Interviewer: The target is arsenate reductase from Alphaproteobacteria: MITLYGIKTCETCRKATRALEEAGREVTVVDLRKDPPTTAFLEALIAAAPDKALNRSSATWRKLPDEEKARAETDLAGLLRDNPTLIKRPVIMDEDGGLYVGWNAETKFALGP

The starting nanobody, numbered sequentially along the chain, is: QVQLVESGGGSVQAGGSLRLSCAASGKLSSYLWVGWFRQAPGKEREGVAALNNFGGRGYYADSVKGRFTVSLDNAKNTVYLQMNSLKPEDTALYYCAAAGYGSWSSLLRGDVTYWGQGTQVTVSA

The predicted pose of the binder on its target:
Amino acid sequence: MITLYGIKTCETCRKATRALEEAGREVTVVDLRKDPPTTAFLEALIAAAPDKALNRSSATWRKLPDEEKARAETDLAGLLRDNPTLIKRPVIMDEDGGLYVGWNAETKFALGP
Amino acid sequence: QVQLVESGGGSVQAGGSLRLSCAASGKLSSYLWVGWFRQAPGKEREGVAALNNFGGRGYYADSVKGRFTVSLDNAKNTVYLQMNSLKPEDTALYYCAAAGYGSWSSLLRGDVTYWGQGTQVTVSA
């Protein structure tokens, strides 16, 4: 059972889910807005992907005041908890407990679609 | 930097139980993996059990499934290994470990960020 963390409006998350299911994998989707991430989740995500966890391309990021953007350096887990749309999506945990961030070539190679 | 210190090792008769503890200087819940490895004399270090902090799921070597349980007490910042129905082949030096990323398979290959110094478990026939 693969677990995919995303949001309802994320087209990349839907593409990734479809690709994994077509490859014969069972996928469970967790909506980060409906099931907000814990601090432990966010800290593990940041530790696993320190350069990828924050989605600097989001409209949410572009609209943040400078003092909130500065939290990316001082309290990234708190910033992501307060602003779930800043979390890079999808976040995928495979059946072996491995954590992958984004639907990129590395993730596709590792998960086999 | 995390320093890991194991305790709770000792000698026990086959069929007995022990609980190992691992105290840490840093927040264990910040690591994707916390768990236990062991090394018997003349053998390679092997993974025993680990907790994935994302989902809270425990992962176990086949040789210990159903007998061992890994858990984390966040308030005490301590990871435990409950060992039941111990066998002489469980005799080993047991290490606490933490990893910031990877999978259960990569942990089994030794891709670990921090190691403890070990606590001895000896199981007599």
């Amino acid at each position: 059972m693969i677990t995919l963390y995303g949001i309802k409006t994320c087209e990349t998350c839907r593409k990734a889910t479809r690709a994994l299911e077509e490859a014969g994998r069972e996928v469970t989707v967790v909506d980060l807005r409906k099931d907000p991430p814990t601090t432990a989740f966010l800290e593990a995500l940041i530790a696993a992907a320190p350069d990828k966890a924050l989605n600097r391309s989001s409209a949410t990021w572009r609209k943040l005041p400078d003092e909130e953007k500065a939290r990316a350096e001082t309290d990234l887990a708190g910033l992501l908890r307060d602003n779930p749309t800043l979390i890079k999506r999808p976040v995928i945990m495979d059946e072996d407990g491995g954590l992958y961030v984004g639907w990129n070539a590395e993730t596709k190679f590792a998960l086999g679609p | 930097q995390v320093q890991l210190v194991e305790s709770g090792g000792g000698s026990v008769q086959a069929g007995g139980s022990l609980r190992l503890s691992c105290a840490a200087s840093g927040k264990l819940s910040s690591y994707l993996w916390v768990g236990w490895f062991r090394q018997a004399p003349g053998k390679e270090r092997e993974g025993v059990a680990a907790l994935n902090n994302f989902g809270g799921r425990g992962y176990y070597a086949d040789s210990v499934k159903g007998r061992f349980t890994v858990s984390l007490d966040n308030a005490k910042n301590t990871v435990y290994l409950q060992m039941n129905s111990l066998k002489p082949e469980d005799t080993a030096l047991y290490y606490c470990a933490a990893a910031g990323y990877g999978s259960w398979s990569s942990l089994l290959r030794g891709d670990v960020t921090y190691w403890g110094q070990g606590t001895q478990v000896t199981v007599s026939a």

Designer: Every structure and outcome here is a prediction, and none rests on a binding measurement.

Interviewer: What does changing the binder's tyrosine 59 to serine do?

Designer: The mutant ranks lower, so the starting design stays. This substitution removes an aromatic ring from CDR2, but neither version docks convincingly, so no contact explains the difference.

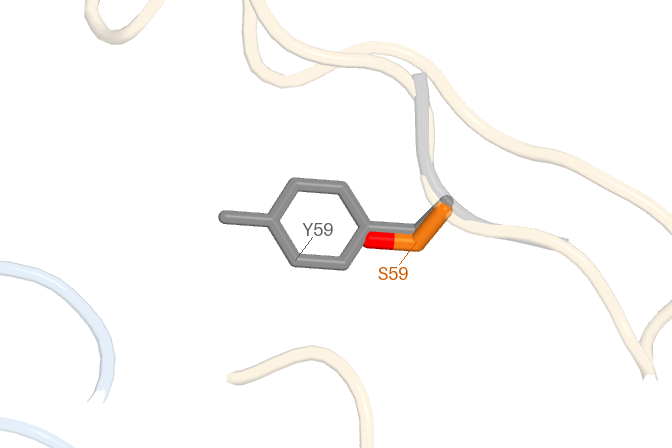
Tyrosine 59 to serine, with the old side chain gray and the new one orange; target residues, blue in close-ups, are too distant to appear. Throughout, dashed lines are the polar contacts of just the one model drawn; a bond that most other predictions lack is treated as absent in the text.

Interviewer: And glycine 102 to leucine, in CDR3?

Designer: It is predicted to be harmful and is dropped. Leucine adds bulk and restricts the backbone, but with the placement still uncertain, the cause is unclear.

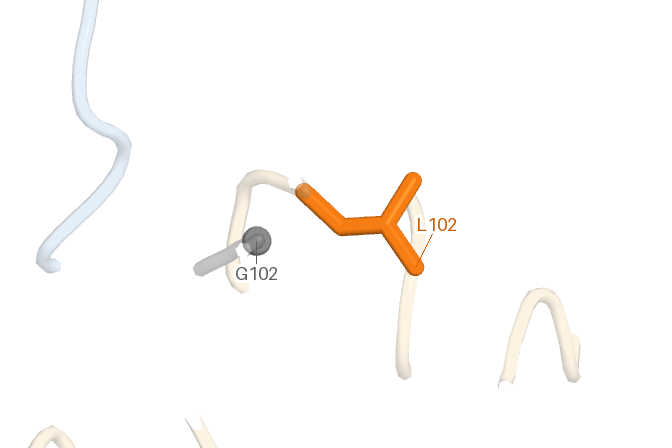
Glycine 102 to leucine, with no target residue near enough to draw.

Interviewer: What about phenylalanine 54 to isoleucine, in CDR2?

Designer: Computed binding goes up sharply, making this the running best. Where the phenylalanine version had no reliable placement, Ile54 nestles against the target's Tyr5, Phe41, Ala44, Met93 and Leu99. This largely hydrophobic patch lies between a helix and neighbouring strands, and a compact, branched side chain probably fits it better than a flat ring.

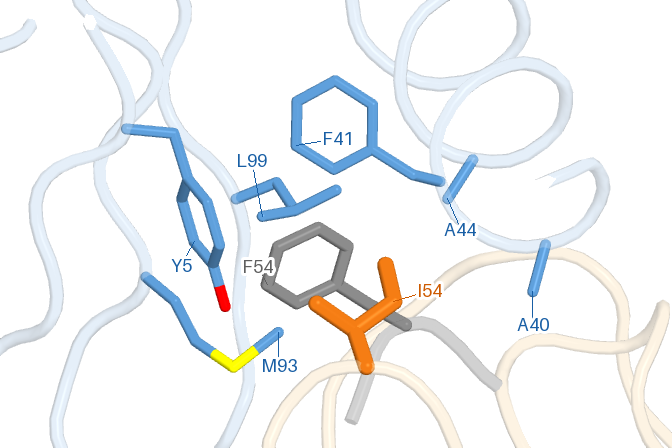
Phenylalanine 54 to isoleucine, beside target Tyr5, Phe41, Met93 and Leu99.

Interviewer: Suppose we pair isoleucine 54 to threonine with serine 103 to arginine?

Designer: That mutant ranks far lower, and its docking becomes unreliable. Threonine would bring a hydroxyl into the hydrophobic patch, while arginine replaces a small CDR3 residue that hydrogen-bonds to the target's Asp96. Either could be responsible, and neither is kept.

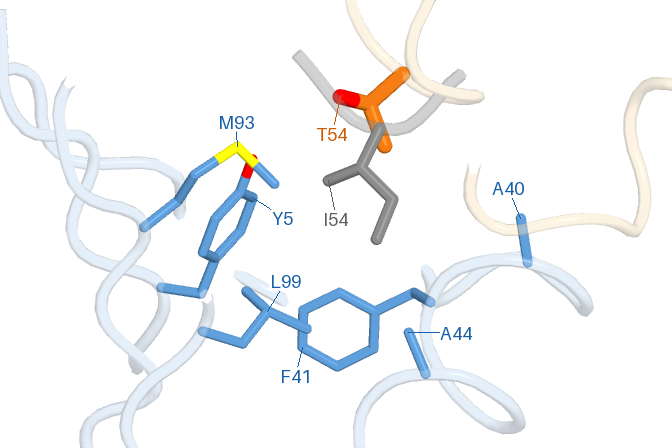
Isoleucine 54 to threonine, beside target Tyr5, Phe41 and Met93.

Interviewer: How do glycine 55 to leucine and glycine 100 to lysine fare together?

Designer: They are predicted to be helpful, and both join the running best. Gly55 only grazed the target's Met93, whereas Leu55 rests against it and Thr3, plausibly extending the nonpolar contact. In CDR3, position 100 trades a faint touch on target Ala44 for one on Ala48.

Elsewhere, the binder's Lys27 gains a salt bridge to target Glu43 and its Ser29 meets Ala40, while its Leu32 and Asn52 lose packing. The credit can't be divided between the substitutions.

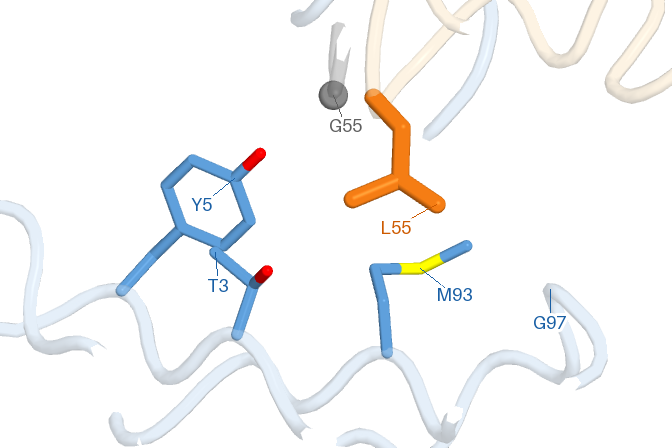
Glycine 55 to leucine, beside target Thr3, Tyr5 and Met93.

Interviewer: What happens with serine 103 to threonine?

Designer: It ranks higher and is carried forward. Both residues hydrogen-bond to the target's Asp96 and lie against it, so the contacts don't explain the gain. Threonine keeps the hydroxyl, and its branching may steady the loop.

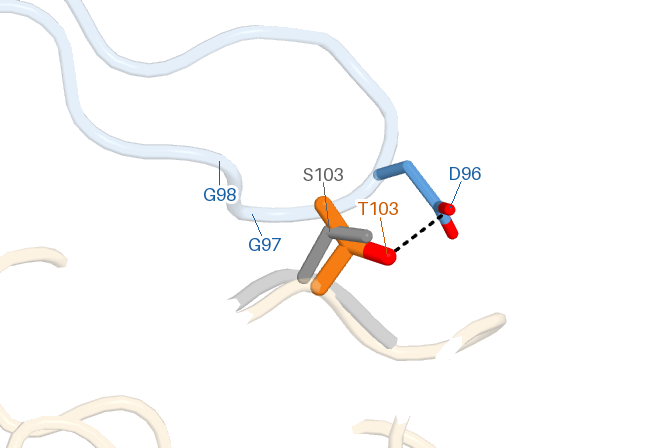
Serine 103 to threonine, beside target Asp96, Gly97 and Gly98.

Interviewer: And serine 29 to arginine with lysine 100 to phenylalanine?

Designer: The pair is predicted to impair binding, so the running best stands. Ser29, in CDR1, lay against the target's Ala40, hydrogen-bonded to Glu43 and made a backbone hydrogen bond with Ala44. Arg29 exchanges these for packing and a salt bridge with Glu43, against which the binder's Lys27 stops packing. Phe100 gains contact with target Ala47, and the binder's Trp104 with Asp96, but the additions apparently don't repay the losses.

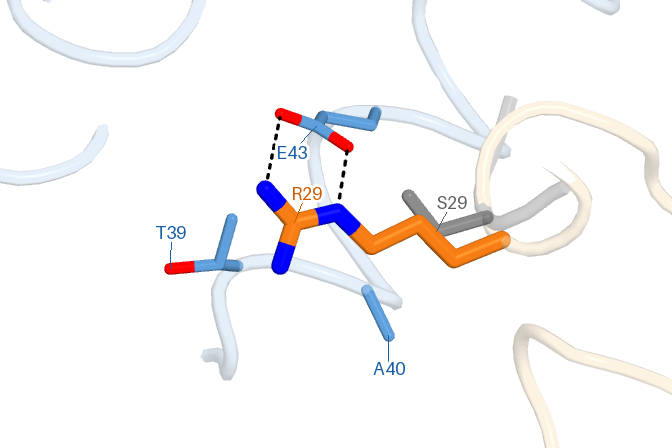
Serine 29 to arginine, beside target Thr39, Ala40 and Glu43.

Interviewer: What about serine 30 to methionine plus tyrosine 59 to threonine?

Designer: Computed binding goes down steeply, with no dependable placement, and both are discarded. Ser30 skimmed the target helix at Glu43, Ala44 and Ala47, where methionine may be crowded. Tyr59 leaned on target Asp96 and hydrogen-bonded to the backbone of Glu95 and Gly97, a reach threonine probably lacks.

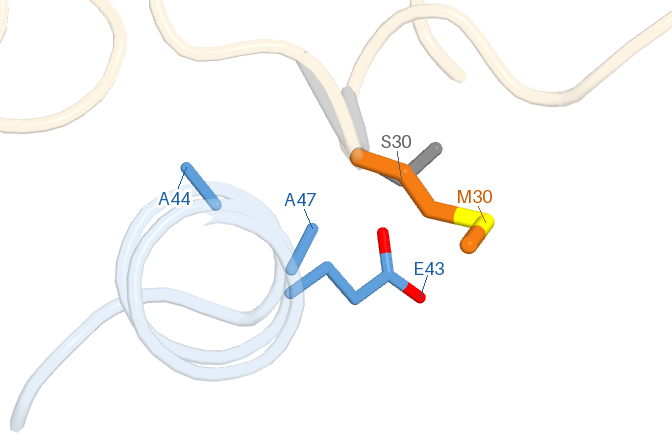
Serine 30 to methionine, beside target Glu43, Ala44 and Ala47.

Interviewer: How about leucine 32 to proline with glycine 102 to threonine?

Designer: This mutant is predicted to improve binding and becomes the running best. Both positions stay marginal. Leu32 brushed the target's Met93, Gly97 and Leu99, and Pro32 brushes Ala40 and Ala44 instead. Thr102 keeps a light touch on Gly97 but not Gly98.

The whole binder shifts, however. Its Ser30 now meets target Thr39, Ile54 meets Ala40, and Tyr101 meets Ala44, while Lys27 loses its salt bridge and Ser29 leaves Ala40. Both substitutions restrict backbone motion, so they may favor this new seating.

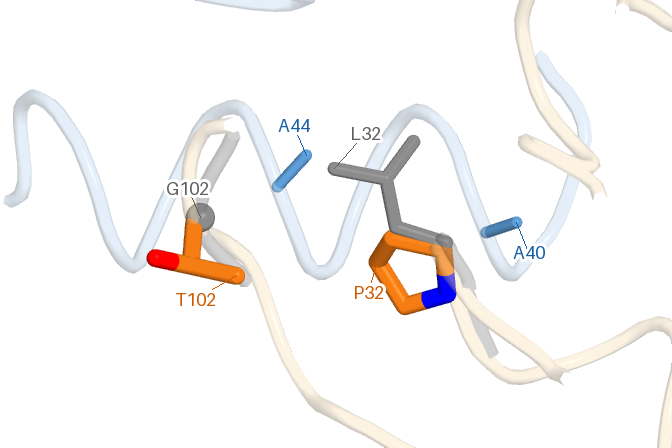
Leucine 32 to proline and glycine 102 to threonine, with target Ala40 and Ala44.

Interviewer: What comes of serine 30 to valine with proline 32 to arginine?

Designer: They rank much lower and are left behind. Ser30 sat against the target's Thr39 and Pro32 lay lightly on the helix alanines, but the mutant has no trustworthy placement. A long, charged arginine may suit that surface poorly, though valine's loss of the hydroxyl could also matter.

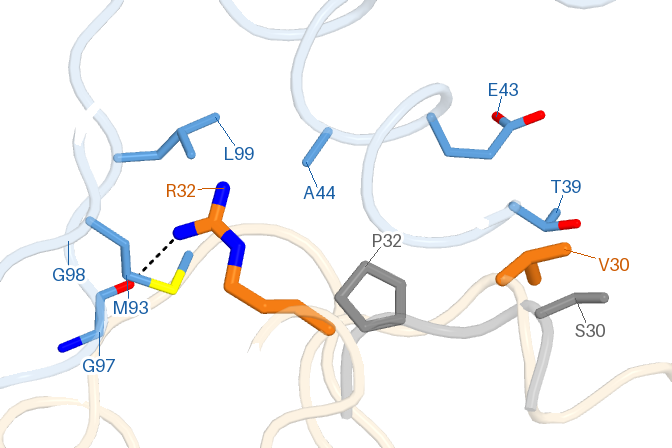
Serine 30 to valine and proline 32 to arginine, with target Thr39, Glu43, Ala44 and Met93.

Interviewer: And isoleucine 54 to leucine with threonine 103 to isoleucine?

Designer: The combination is predicted to be very harmful, so neither stays. Ile54 was seated against the target's Ala40, Phe41 and Met93, and Thr103 against Asp96; now the docking is uncertain. Leucine branches at a different point, and isoleucine offers an aspartate nothing polar, so either change could spoil the fit.

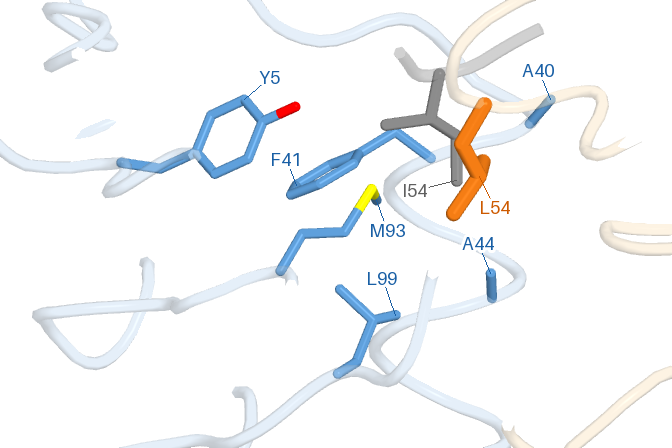
Isoleucine 54 to leucine, beside target Ala40, Phe41 and Met93.

Interviewer: What does tyrosine 101 to tryptophan do in CDR3?

Designer: It ranks far lower and is dropped. Tyr101 spans the target's Ala44, Ala47, Ala48, Gly98 and Leu99, and hydrogen-bonds to the Leu99 backbone. Trp101 keeps only the packing with Ala48 and Leu99, and the binder's Trp104 loses its packing against Asp96. Tyrosine's narrower ring and hydroxyl seem better matched to this space between helix and strand.

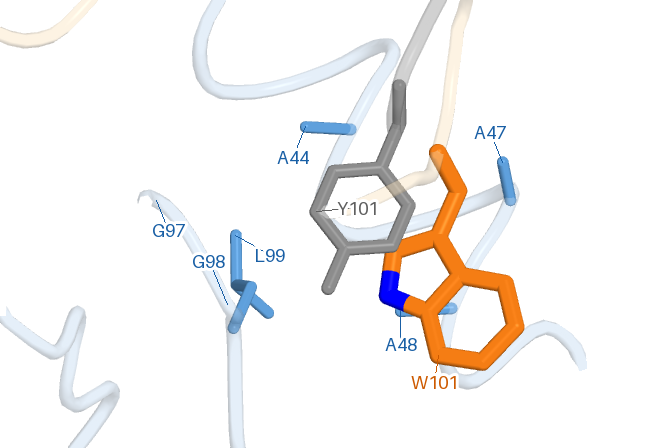
Tyrosine 101 to tryptophan, beside target Ala44, Ala47, Ala48 and Leu99.

Interviewer: And arginine 57 to tyrosine, in CDR2?

Designer: Computed binding falls a long way, and arginine stays. It only skirted the target's Met1, Thr3 and Glu95, yet the mutant no longer docks convincingly. Such light contacts don't explain that, though positive charge may help near the acidic Glu95.

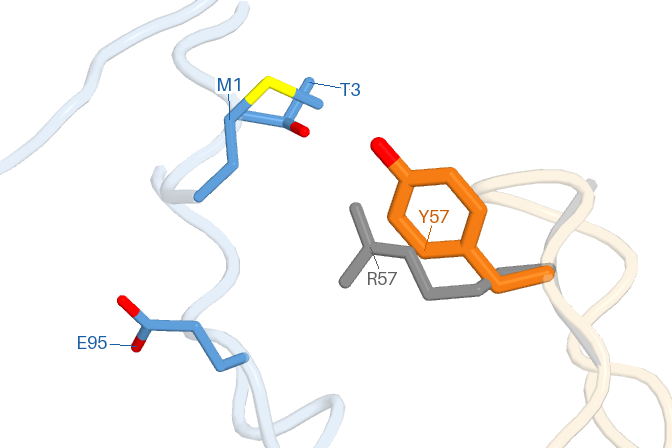
Arginine 57 to tyrosine, beside target Met1, Thr3 and Glu95.

Interviewer: What about isoleucine 54 to tryptophan?

Designer: That is predicted to impair binding severely and isn't kept. Isoleucine's fit against the target's Ala40, Phe41 and Met93 gives way to an uncertain placement. Tryptophan is hydrophobic too, so size or shape is the likely problem.

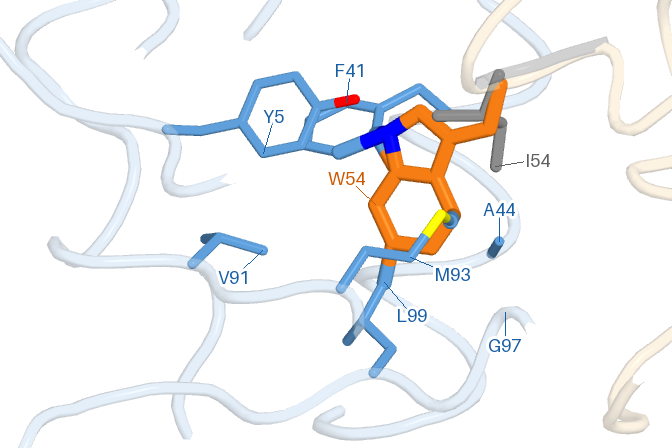
Isoleucine 54 to tryptophan, beside target Tyr5, Phe41 and Met93.

Interviewer: And isoleucine 54 to phenylalanine with tyrosine 101 to methionine?

Designer: The mutant ranks far below the running best and lacks a reliable placement. It restores the starting ring at the hydrophobic patch and removes the hydroxyl available to the target's Leu99 backbone. The earlier comparison makes phenylalanine suspect, but methionine's share is unknown.

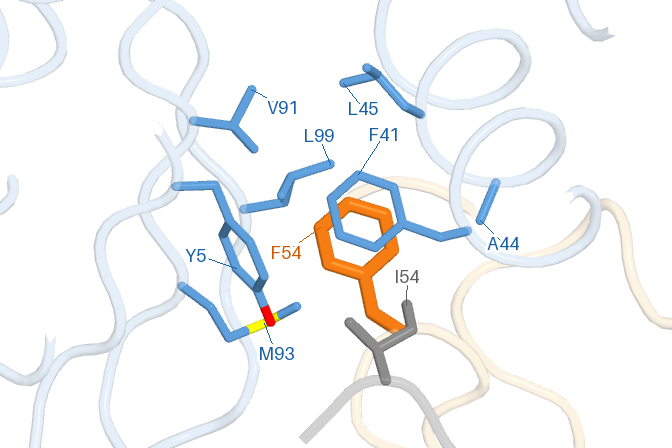
Isoleucine 54 to phenylalanine, beside target Phe41, Met93 and Leu99.

Interviewer: How does serine 30 to tryptophan fare with tyrosine 101 to valine?

Designer: Computed binding drops heavily, and the docking is again doubtful. Tryptophan may crowd the target's Thr39, where serine rested, while valine is probably too short to span helix and strand as tyrosine did. Neither is kept.

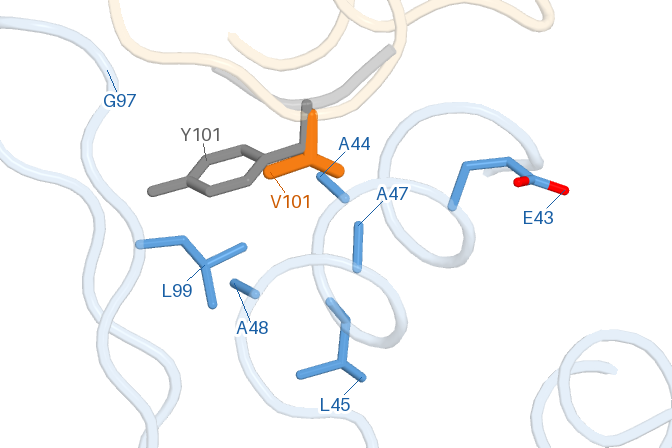
Tyrosine 101 to valine, beside target Ala44, Ala47, Ala48 and Leu99.

Interviewer: Which design is best overall?

Designer: The one carrying Pro32, Ile54, Leu55, Lys100, Thr102 and Thr103. It ranks far above the start, with a confidently predicted interface: QVQLVESGGGSVQAGGSLRLSCAASGKLSSYPWVGWFRQAPGKEREGVAALNNILGRGYYADSVKGRFTVSLDNAKNTVYLQMNSLKPEDTALYYCAAAKYTTWSSLLRGDVTYWGQGTQVTVSA

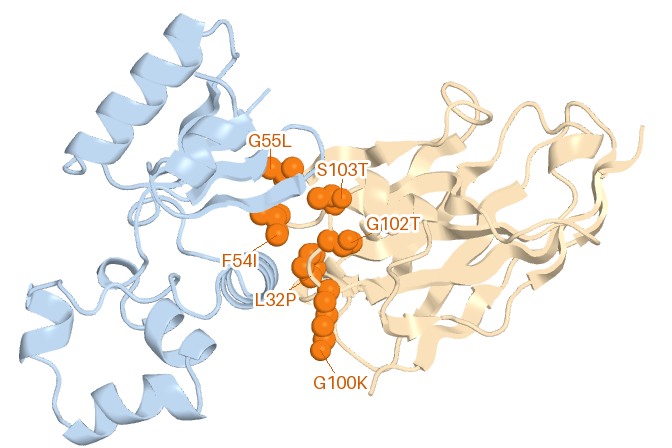
The whole complex, with target pale blue, binder pale orange and side chains that differ from the start as orange spheres.

Interviewer: So what does this target want from a binder?

Designer: The predictions favor compact hydrophobic side chains in CDR2: isoleucine at 54 against the target's Ala40, Phe41 and Met93, and leucine at 55 against Thr3 and Met93. In CDR3 they favor tyrosine at 101, covering the helix alanines and hydrogen-bonding to the Leu99 backbone.

The target's Glu95 and Asp96 loop takes polar partners. The binder's Tyr59 hydrogen-bonds to the Glu95 backbone, Thr103 rests against Asp96, and Trp104 and Ser105 hydrogen-bond to that aspartate. A small Ser30 sits against target Thr39.

The predictions argue against large rings at 54, tryptophan at 101 and tyrosine in place of Arg57. Larger residues at 30 and side chains without a hydroxyl at 103 also look unfavorable, though those appear only in paired substitutions.